# Mutations in an antibody Fv modelled against Cmr5

A phenylalanine projecting from a helix marked the site addressed on Dethiosulfovibrio Cmr5, a protein associated with the CRISPR type III-B/RAMP module. The site also took in charged helical residues and a glycine-rich loop. All structures and binding outcomes were computed, and none was measured.

Target sequence: MTVTREQCFAQRAFKAVSDRIDGFGGSDRDKKLKEYKSFVRSFPALIQSCGLAQALAFAISKNHGDVVEDLMATLDHQGNSQDFQESVRTCQLRDYMRKSREAMDAAGWVKRYADGLIEDKE

Starting Fv: VH: EVQLVESGGGLVQPGGSLRLSCAASGYTLADYFTHWVRQAPGKGLEWIGGIHASLDVTIFSPKFKGRFTISADTSKNTAYLQMNSLRAEDTAVYYCARQDHQRVNYYWGQGTLVTVSS VL: DIQMTQSPSSLSASVGDRVTITCRASSSLYRGFVHWYQQKPGKAPKLLIYSVSYLQSGVPSRFSGSRSGTDFTLTISSLQPEDFATYYCQQLSSGYTFGQGTKVEIK

The predicted pose of the binder on its target:
């Protein structure tokens, strides 16, 4: 059966976010879940406003390599994070613009599932 | 005050159908995963599937896909398990459970017995 | 389509014994995780260990979980009278399937 790109992103983002949530544990689990959700909620807009290369660098600088990995899983990127970042930094403009649009869409699905699967705790 | 109450169990003949209900109170069912799990007499736990209505996500164990369906009615704060083509081996207590913190805490119902016997 | 084969299916042990229960996944759980539950007759299952090795709040430290490849292990370091129950693993990688259970009986 043929599926759309959005259906693929939805399926992959659901699994990526679910696996991420399961990977947090111990006494700081709630804190880490809150931090992950907060960053993911802003990440699509960051890509849109600053571009993909800068958004990835910012995520890494804020210790959100986890969000970068979950974006990569949603995009079905098979390499490691370093390879992904390098490809974004070195690709041609047309490819960069396409990658940025795809990444923004994929990040939107990660945000959607983080919003729905992670409870706000106070 | 989170509560789940299963209902709709009973005796049914092989090949028959039955719909179970999971009525939730104390929270909005649509905002959480609700899972169906069964336990045959003297046997272990068996996960059937789950639904998160707000996210439009339904997942199933491959064993039950096609014979069983899961739905929710958000206006009634209720999840459903529709079981078709029932067999004797489907005899079990059926539980619904709400997943909290995405798998850390579960709130379980008391279960409803389904007996499939000729 | 991941099956969890739990062993042993039952065991008899004395208070103070070290008890080890194993679940083996039928295929790789690349990024998958396993929960461990305790169930007493007539009661709903109680989560003991989440995500392989994290102890749930209120669970005694004599319970621990570990992983080696596709094998997942629940250990009770010194069995107590309240630990006589049935234990289940649950995989979280592809669906939420349970192992068959291990009944721990007093002997």
């Amino acid at each position: 059966m043929t599926v759309t790109r959005e259906q693929c992103f939805a399926q992959r983002a659901f699994k990526a976010v679910s696996d991420r949530i399961d990977g947090f544990g111990g006494s700081d689990r709630d804190k880490k879940l809150k931090e992950y959700k907060s960053f993911v909620r802003s990440f699509p807009a960051l890509i849109q406003s600053c571009g993909l290369a800068q958004a990835l660098a910012f995520a890494i600088s804020k210790n959100h390599g986890d969000v970068v990995e979950d974006l990569m899983a949603t995009l079905d990127h098979q390499g490691n994070s370093q390879d992904f970042q390098e490809s974004v930094r070195t690709c041609q403009l047309r490819d960069y613009m396409r990658k940025s649009r795809e990444a923004m869409d994929a990040a939107g699905w990660v945000k959607r599932y983080a919003d729905g699967l992670i409870e706000d705790k106070e | 005050e989170v509560q789940l109450v299963e209902s709709g169990g009973g005796l049914v003949q092989p090949g028959g159908s039955l719909r179970l209900s999971c009525a939730a109170s104390g929270y909005t069912l649509a905002d959480y995963f609700t899972h169906w799990v069964r336990q045959a007499p003297g046997k272990g736990l068996e996960w059937i599937g789950g639904i998160h209505a707000s996210l439009d996500v339904t997942i199933f164990s491959p064993k039950f896909k096609g014979r069983f369906t899961i739905s929710a009615d958000t206006s009634k704060n209720t999840a459903y398990l529709q079981m078709n083509s029932l067999r004797a081996e489907d005899t079990a207590v059926y539980y619904c459970a709400r997943q909290d913190h995405q798998r850390v805490n579960y709130y379980w119902g008391q279960g409803t017995l389904v007996t499939v016997s000729s | 389509d991941i099956q969890m084969t739990q062993s042993p299916s039952s065991l008899s042990a004395s208070v103070g014994d070290r008890v080890t229960i194993t679940c083996r996944a039928s295929s790789s759980l690349y990024r998958g995780f396993v929960h461990w539950y305790q169930q007493k007759p007539g009661k709903a299952p109680k989560l003991l260990i989440y995500s392989v090795s994290y102890l749930q709040s209120g669970v005694p430290s004599r319970f621990s979980g570990s992983r080696s490849g596709t094998d997942f292990t629940l250990t009770i370091s010194s069995l107590q009278p309240e630990d006589f129950a049935t234990y289940y693993c649950q995989q979280l990688s592809s669906g939420y399937t349970f192992g068959q259970g291990t009944k721990v009986e007093i002997k």

Numbering ran sequentially along each chain, without an antibody scheme. Initially, the heavy chain covered target F14, Y113 and L117, while the light chain lay along target D22 to G26. Each candidate was built from and compared with the best design so far, the incumbent.

## Candidate 1

The light-chain mutations were Y to F at position 50 and S to D at position 93. Framework Y50 had contacted target G25 and R29 and hydrogen-bonded to the G26 backbone. In CDR-L3, the S93 backbone had bonded to target K15.

The candidate ranked far worse and gave no reliable pose. Losing the tyrosine hydroxyl or adding a charge may have been responsible.

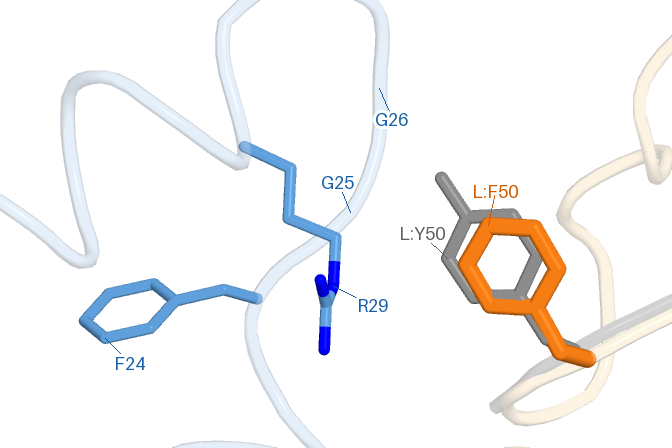
Light-chain Y to F at position 50 is shown near target F24, G25, G26 and R29, with the old side chain gray, the new orange and the target blue. Dashes in these pictures mark polar contacts in a single prediction; the discussion ignores those that don't recur across predictions.

## Candidate 2

The heavy chain received D to N at position 31 (CDR-H1) and I to L at position 59 (CDR-H2). The old residues had only grazed target G116 and F14, respectively.

Computed binding went up, and both mutations were kept. N31 remained marginal and L59 made no consistent contact, while light-chain S93 now bonded to target K15 through its side chain instead of its backbone. These contacts did not clearly explain the gain.

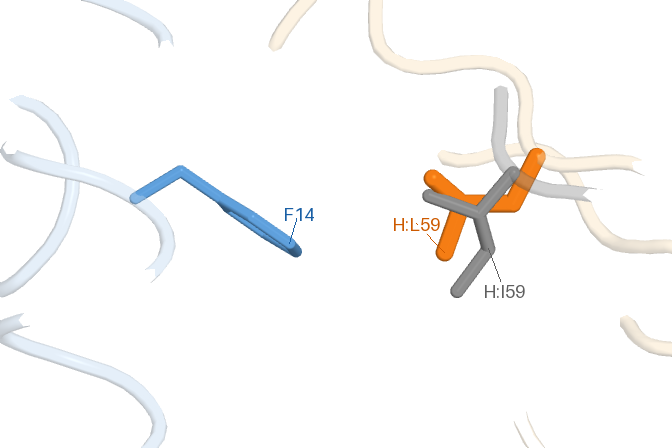
Heavy-chain I to L at position 59 is shown beside target F14.

## Candidate 3

Heavy-chain CDR-H2 carried H to F at position 52 and L to F at position 55. H52 had brushed target G116 and L117. L55 had rested against both, plus R112 and Y113, with its backbone bonded to R112.

The pair was predicted to destabilize the complex greatly, leaving no dependable pose. Two phenyl rings may have crowded this short loop.

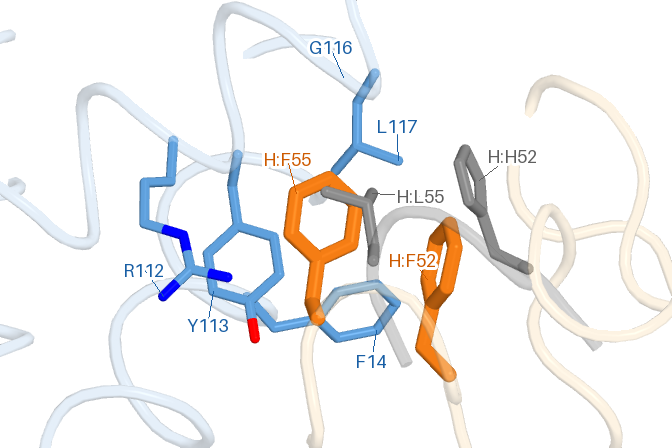
Heavy-chain H to F at position 52 and L to F at position 55 appear with target F14, R112, Y113, G116 and L117.

## Candidate 4

Heavy-chain N to Q at position 31 accompanied light-chain S to I at position 51 (CDR-L2). N31 had scarcely reached target G116, whereas S51 had hydrogen-bonded to the target D22 backbone.

This candidate was far inferior by the score and could not be placed confidently. A branched hydrocarbon replacing a hydroxyl beside target backbone was a plausible cause, although neither mutation was isolated.

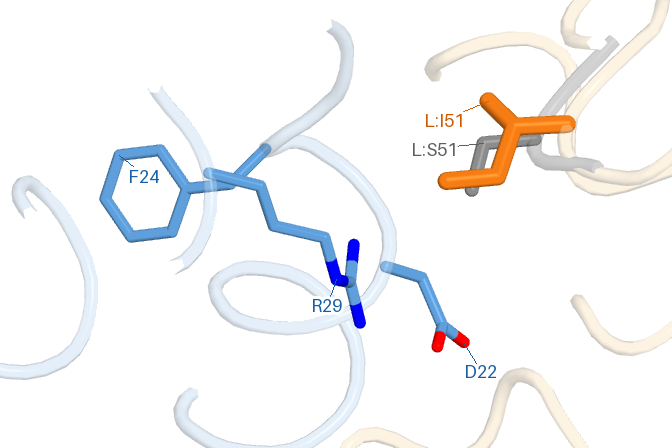
Light-chain S to I at position 51 appears with target D22, F24 and R29.

## Candidate 5

In heavy-chain CDR-H3, V to I at position 104 was paired with N to R at position 105. V104 had lightly touched target R29, and N105 had lacked a regular partner.

The candidate ranked better and became the incumbent. I104 now packed against R29, while R105 made no lasting contact. Either added packing or an indirect effect of the arginine could have helped.

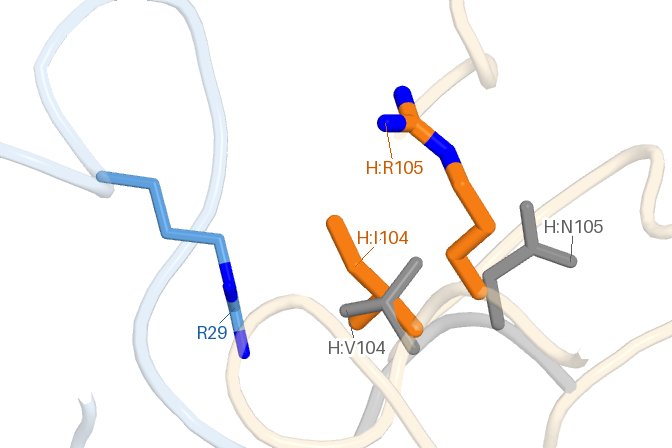
Heavy-chain V to I at position 104 and N to R at position 105 are shown with target R29.

## Candidate 6

The heavy-chain mutations were F to Y at position 33 (CDR-H1) and I to V at position 104. F33 had packed against target F14 and L117, and I104 against target R29.

Computed binding went down sharply, and no trustworthy pose emerged. A hydroxyl may have been costly to bury in that hydrophobic patch, though the shorter valine could have contributed.

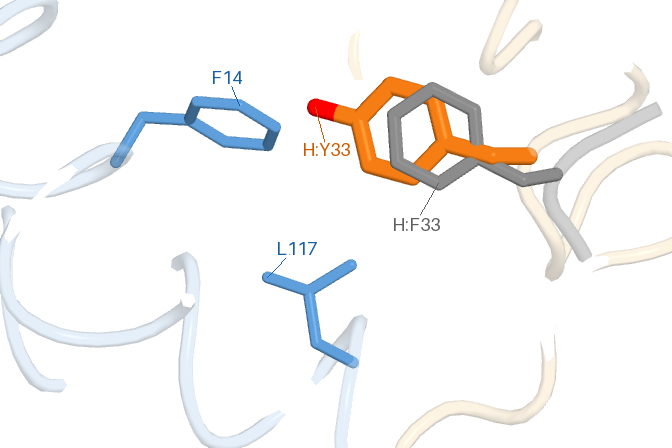
Heavy-chain F to Y at position 33 is laid onto the incumbent's pose beside target F14 and L117.

## Candidate 7

Heavy-chain F to Y at position 33 was combined with H to F at position 52. F33 had lain against target F14 and L117, with H52 at the fringe of G116 and L117.

The combination ranked far worse. Without a reliable pose, crowding around target L117 was only a conjecture.

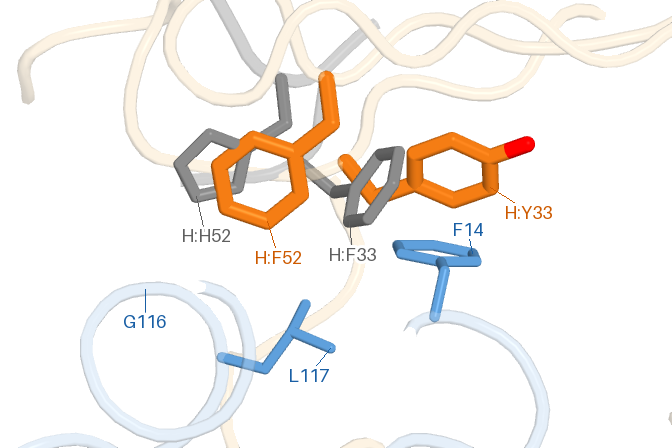
Heavy-chain F to Y at position 33 and H to F at position 52 appear with target F14, G116 and L117.

## Candidate 8

Heavy-chain F to Y at position 33 came with L to I at position 59. In the incumbent, both old residues had contacted target F14, and F33 also L117.

Strong destabilization was predicted, with no credible pose. The tyrosine shared by three such losses suggested that it was poorly tolerated in this background, but it had always had a companion mutation.

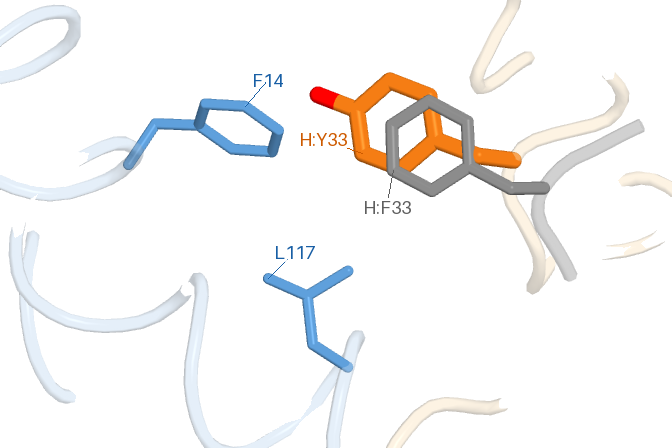
Heavy-chain F to Y at position 33 is overlaid on the incumbent's pose near target F14 and L117.

## Candidate 9

The heavy chain received H to F at position 52 and R to E at position 103 (CDR-H3). H52 had skimmed target G116 and L117. R103 had contacted target S18 and I21 and formed a salt bridge with D22.

The candidate was superior by the score, and both mutations were carried forward. The pose shifted: F52 packed against target F14 and L117, and E103 had no steady partner. Heavy-chain L55 exchanged target R112 for F14, L59 gained target Q11 and K15, and F33 lost target L117. Better hydrophobic coverage of F14 may have outweighed the lost salt bridge. Because F52 had also appeared in two large losses, its value probably depended on the accompanying mutation.

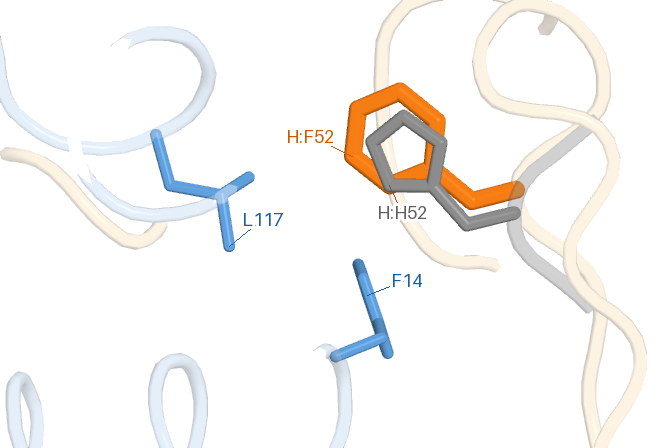
Heavy-chain H to F at position 52 appears with target F14 and L117, the old binder laid onto the new pose.

## Candidate 10

Heavy-chain I to V at position 104 was tested alone. I104 had been touching target D22 and R29.

The reversion was predicted to stabilize the complex and was retained. V104 kept only the D22 contact, and light-chain Y30 lost its packing against target A73. Fewer contacts did not explain the gain, though the shifted pose may have suited a smaller residue.

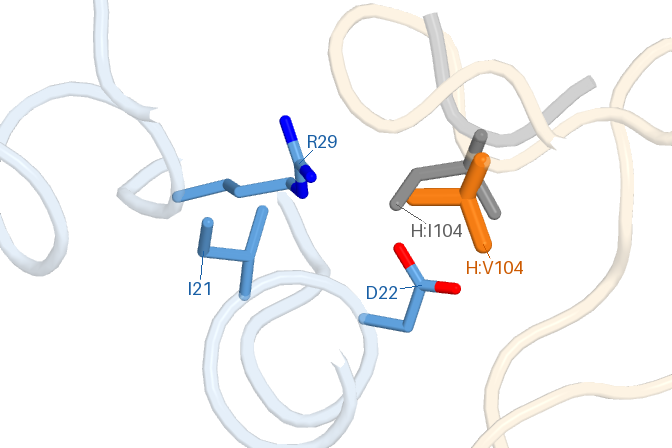
Heavy-chain I to V at position 104 is shown with target I21, D22 and R29.

## Candidate 11

Heavy-chain L to V at position 59 was paired with light-chain S to R at position 51. L59 had spanned target Q11, F14 and K15, while S51 had sat against target G23, bonded to its backbone.

The candidate ranked far worse and had no convincing pose. Valine may have fallen short of the helix, or arginine may have been too bulky beside the target backbone.

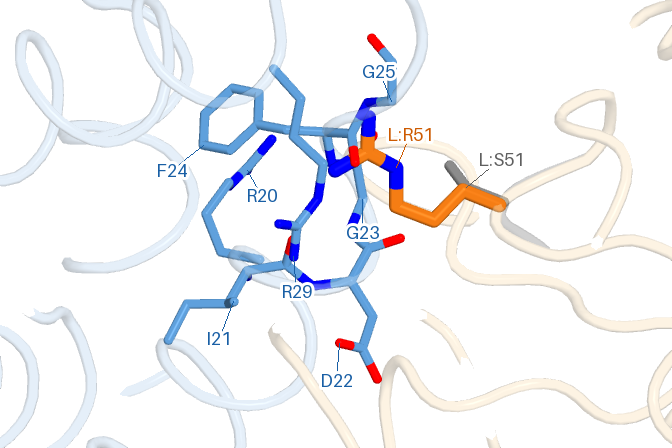
Light-chain S to R at position 51 is laid onto the incumbent's pose near target R20 to G25 and R29.

## Candidate 12

The sole mutation was heavy-chain F to Y at position 33, where the old ring now contacted only target F14.

Computed binding was essentially unchanged, and the incumbent stayed. Y33 preserved that contact. The shift away from target L117 may have made room for the hydroxyl, or the earlier losses may have arisen from the companion mutations.

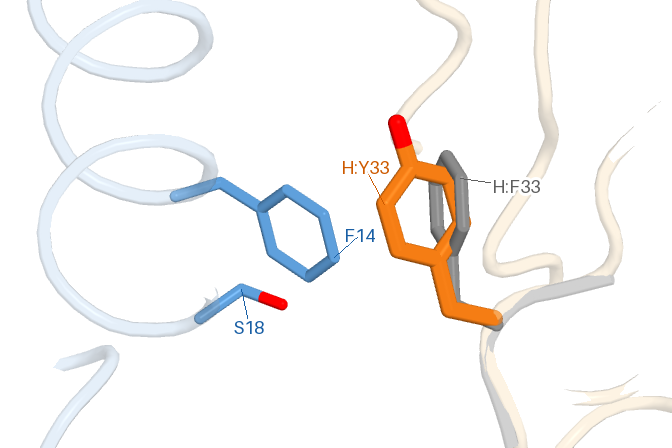
Heavy-chain F to Y at position 33 appears beside target F14 and S18.

## Candidate 13

Light-chain Q to A at position 56 altered a CDR-L2 residue with no persistent target contact.

The candidate ranked better and replaced the incumbent. A56 likewise had no regular partner. Heavy-chain Q102 lost contacts with target L117 and E119, and light-chain R31 lost a salt bridge to target D19. The contacts left the improvement unexplained.

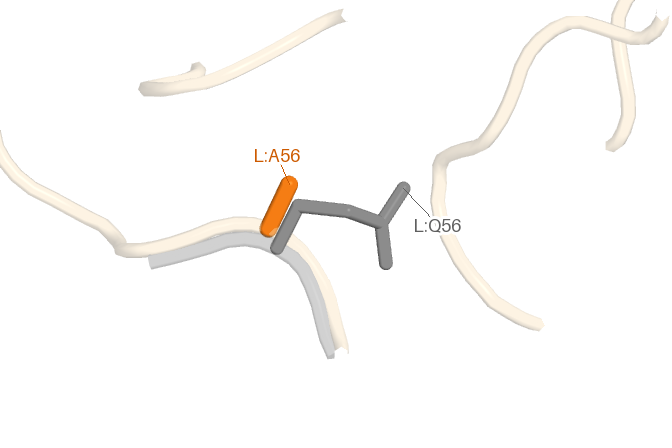
Light-chain Q to A at position 56 is shown with no target residue near enough to draw.

## Candidate 14

Light-chain CDR-L2 carried Y to V at position 54. The tyrosine had lain across target F24, G25 and G26.

Computed binding went down steeply. V54 reached only G25, although light-chain R31 regained its salt bridge to target D19. Glycines leave their backbone exposed, and a flat ring probably covered it better than a short, branched side chain.

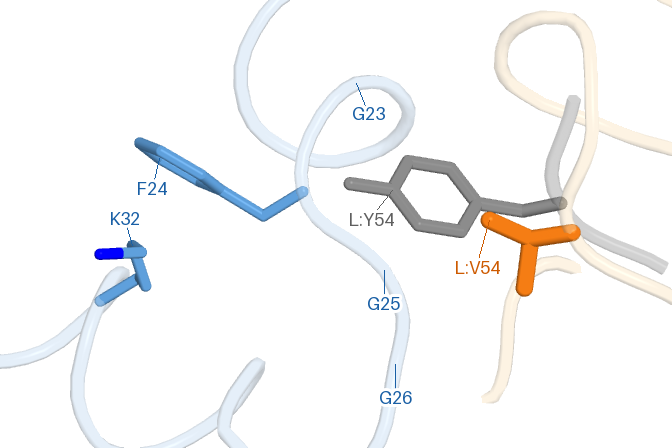
Light-chain Y to V at position 54 appears with target G23 to G26 and K32.

## Candidate 15

Light-chain CDR-L3 carried L to W at position 92. The leucine had packed against target D19, with its backbone bonded to K15.

The result was far inferior by the score. W92 kept both contacts and added target D22, while heavy-chain Q102 regained target E119. However, light-chain F33 lost packing against target D19 and R20, and light-chain Y30 against target E69. The large indole may have displaced its neighbours.

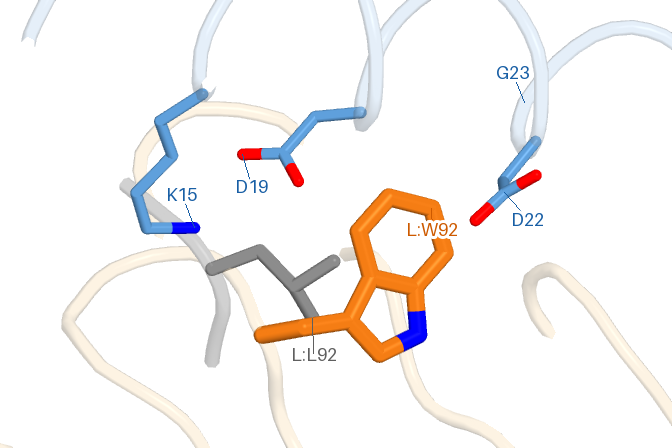
Light-chain L to W at position 92 is shown with target K15, D19, D22 and G23.

## Final design and predicted preferences

Candidate 13 was the overall best and ranked far better than the start. Its heavy chain carried D to N at position 31, H to F at 52, I to L at 59, R to E at 103 and N to R at 105. Its light chain carried Q to A at position 56.

Final Fv: VH: EVQLVESGGGLVQPGGSLRLSCAASGYTLANYFTHWVRQAPGKGLEWIGGIFASLDVTLFSPKFKGRFTISADTSKNTAYLQMNSLRAEDTAVYYCARQDHQEVRYYWGQGTLVTVSS VL: DIQMTQSPSSLSASVGDRVTITCRASSSLYRGFVHWYQQKPGKAPKLLIYSVSYLASGVPSRFSGSRSGTDFTLTISSLQPEDFATYYCQQLSSGYTFGQGTKVEIK

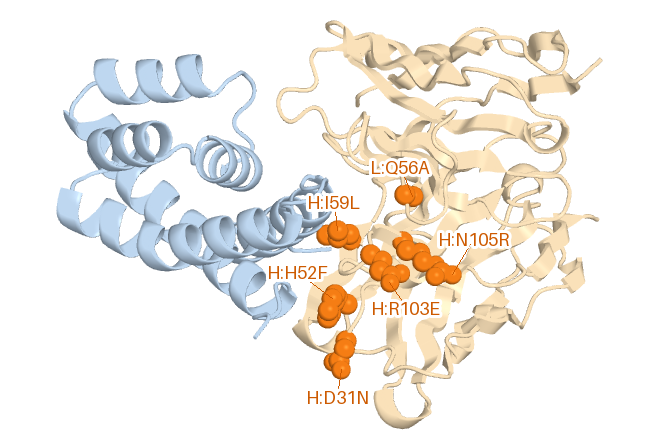
The final complex is shown with the target pale blue, the binder pale orange and side chains differing from the start as orange spheres.

The predictions favored aromatic and aliphatic side chains around target F14, supplied by heavy-chain F33, F52, L55, V57 and L59. Target D22 was met by polar heavy-chain Q99 and H101 and compact V104, without needing a salt bridge from position 103. Along the glycine-rich stretch, the favored design kept light-chain rings at positions 33, 50 and 54 and a small hydrogen-bonding serine at 51. Light-chain Y30 and R31 engaged target E69 and D70, respectively, while light-chain L92 and Y96 held target K15 and D19.

The predictions most directly disfavored shrinking light-chain Y54 to valine or enlarging L92 to tryptophan. Paired mutations argued more tentatively against bulk at light-chain 51 or heavy-chain 55, β-branching at heavy-chain 59, and removing the light-chain Y50 hydroxyl. Preferences at heavy-chain 33, 52 and 104 appeared to depend on the surrounding sequence and pose.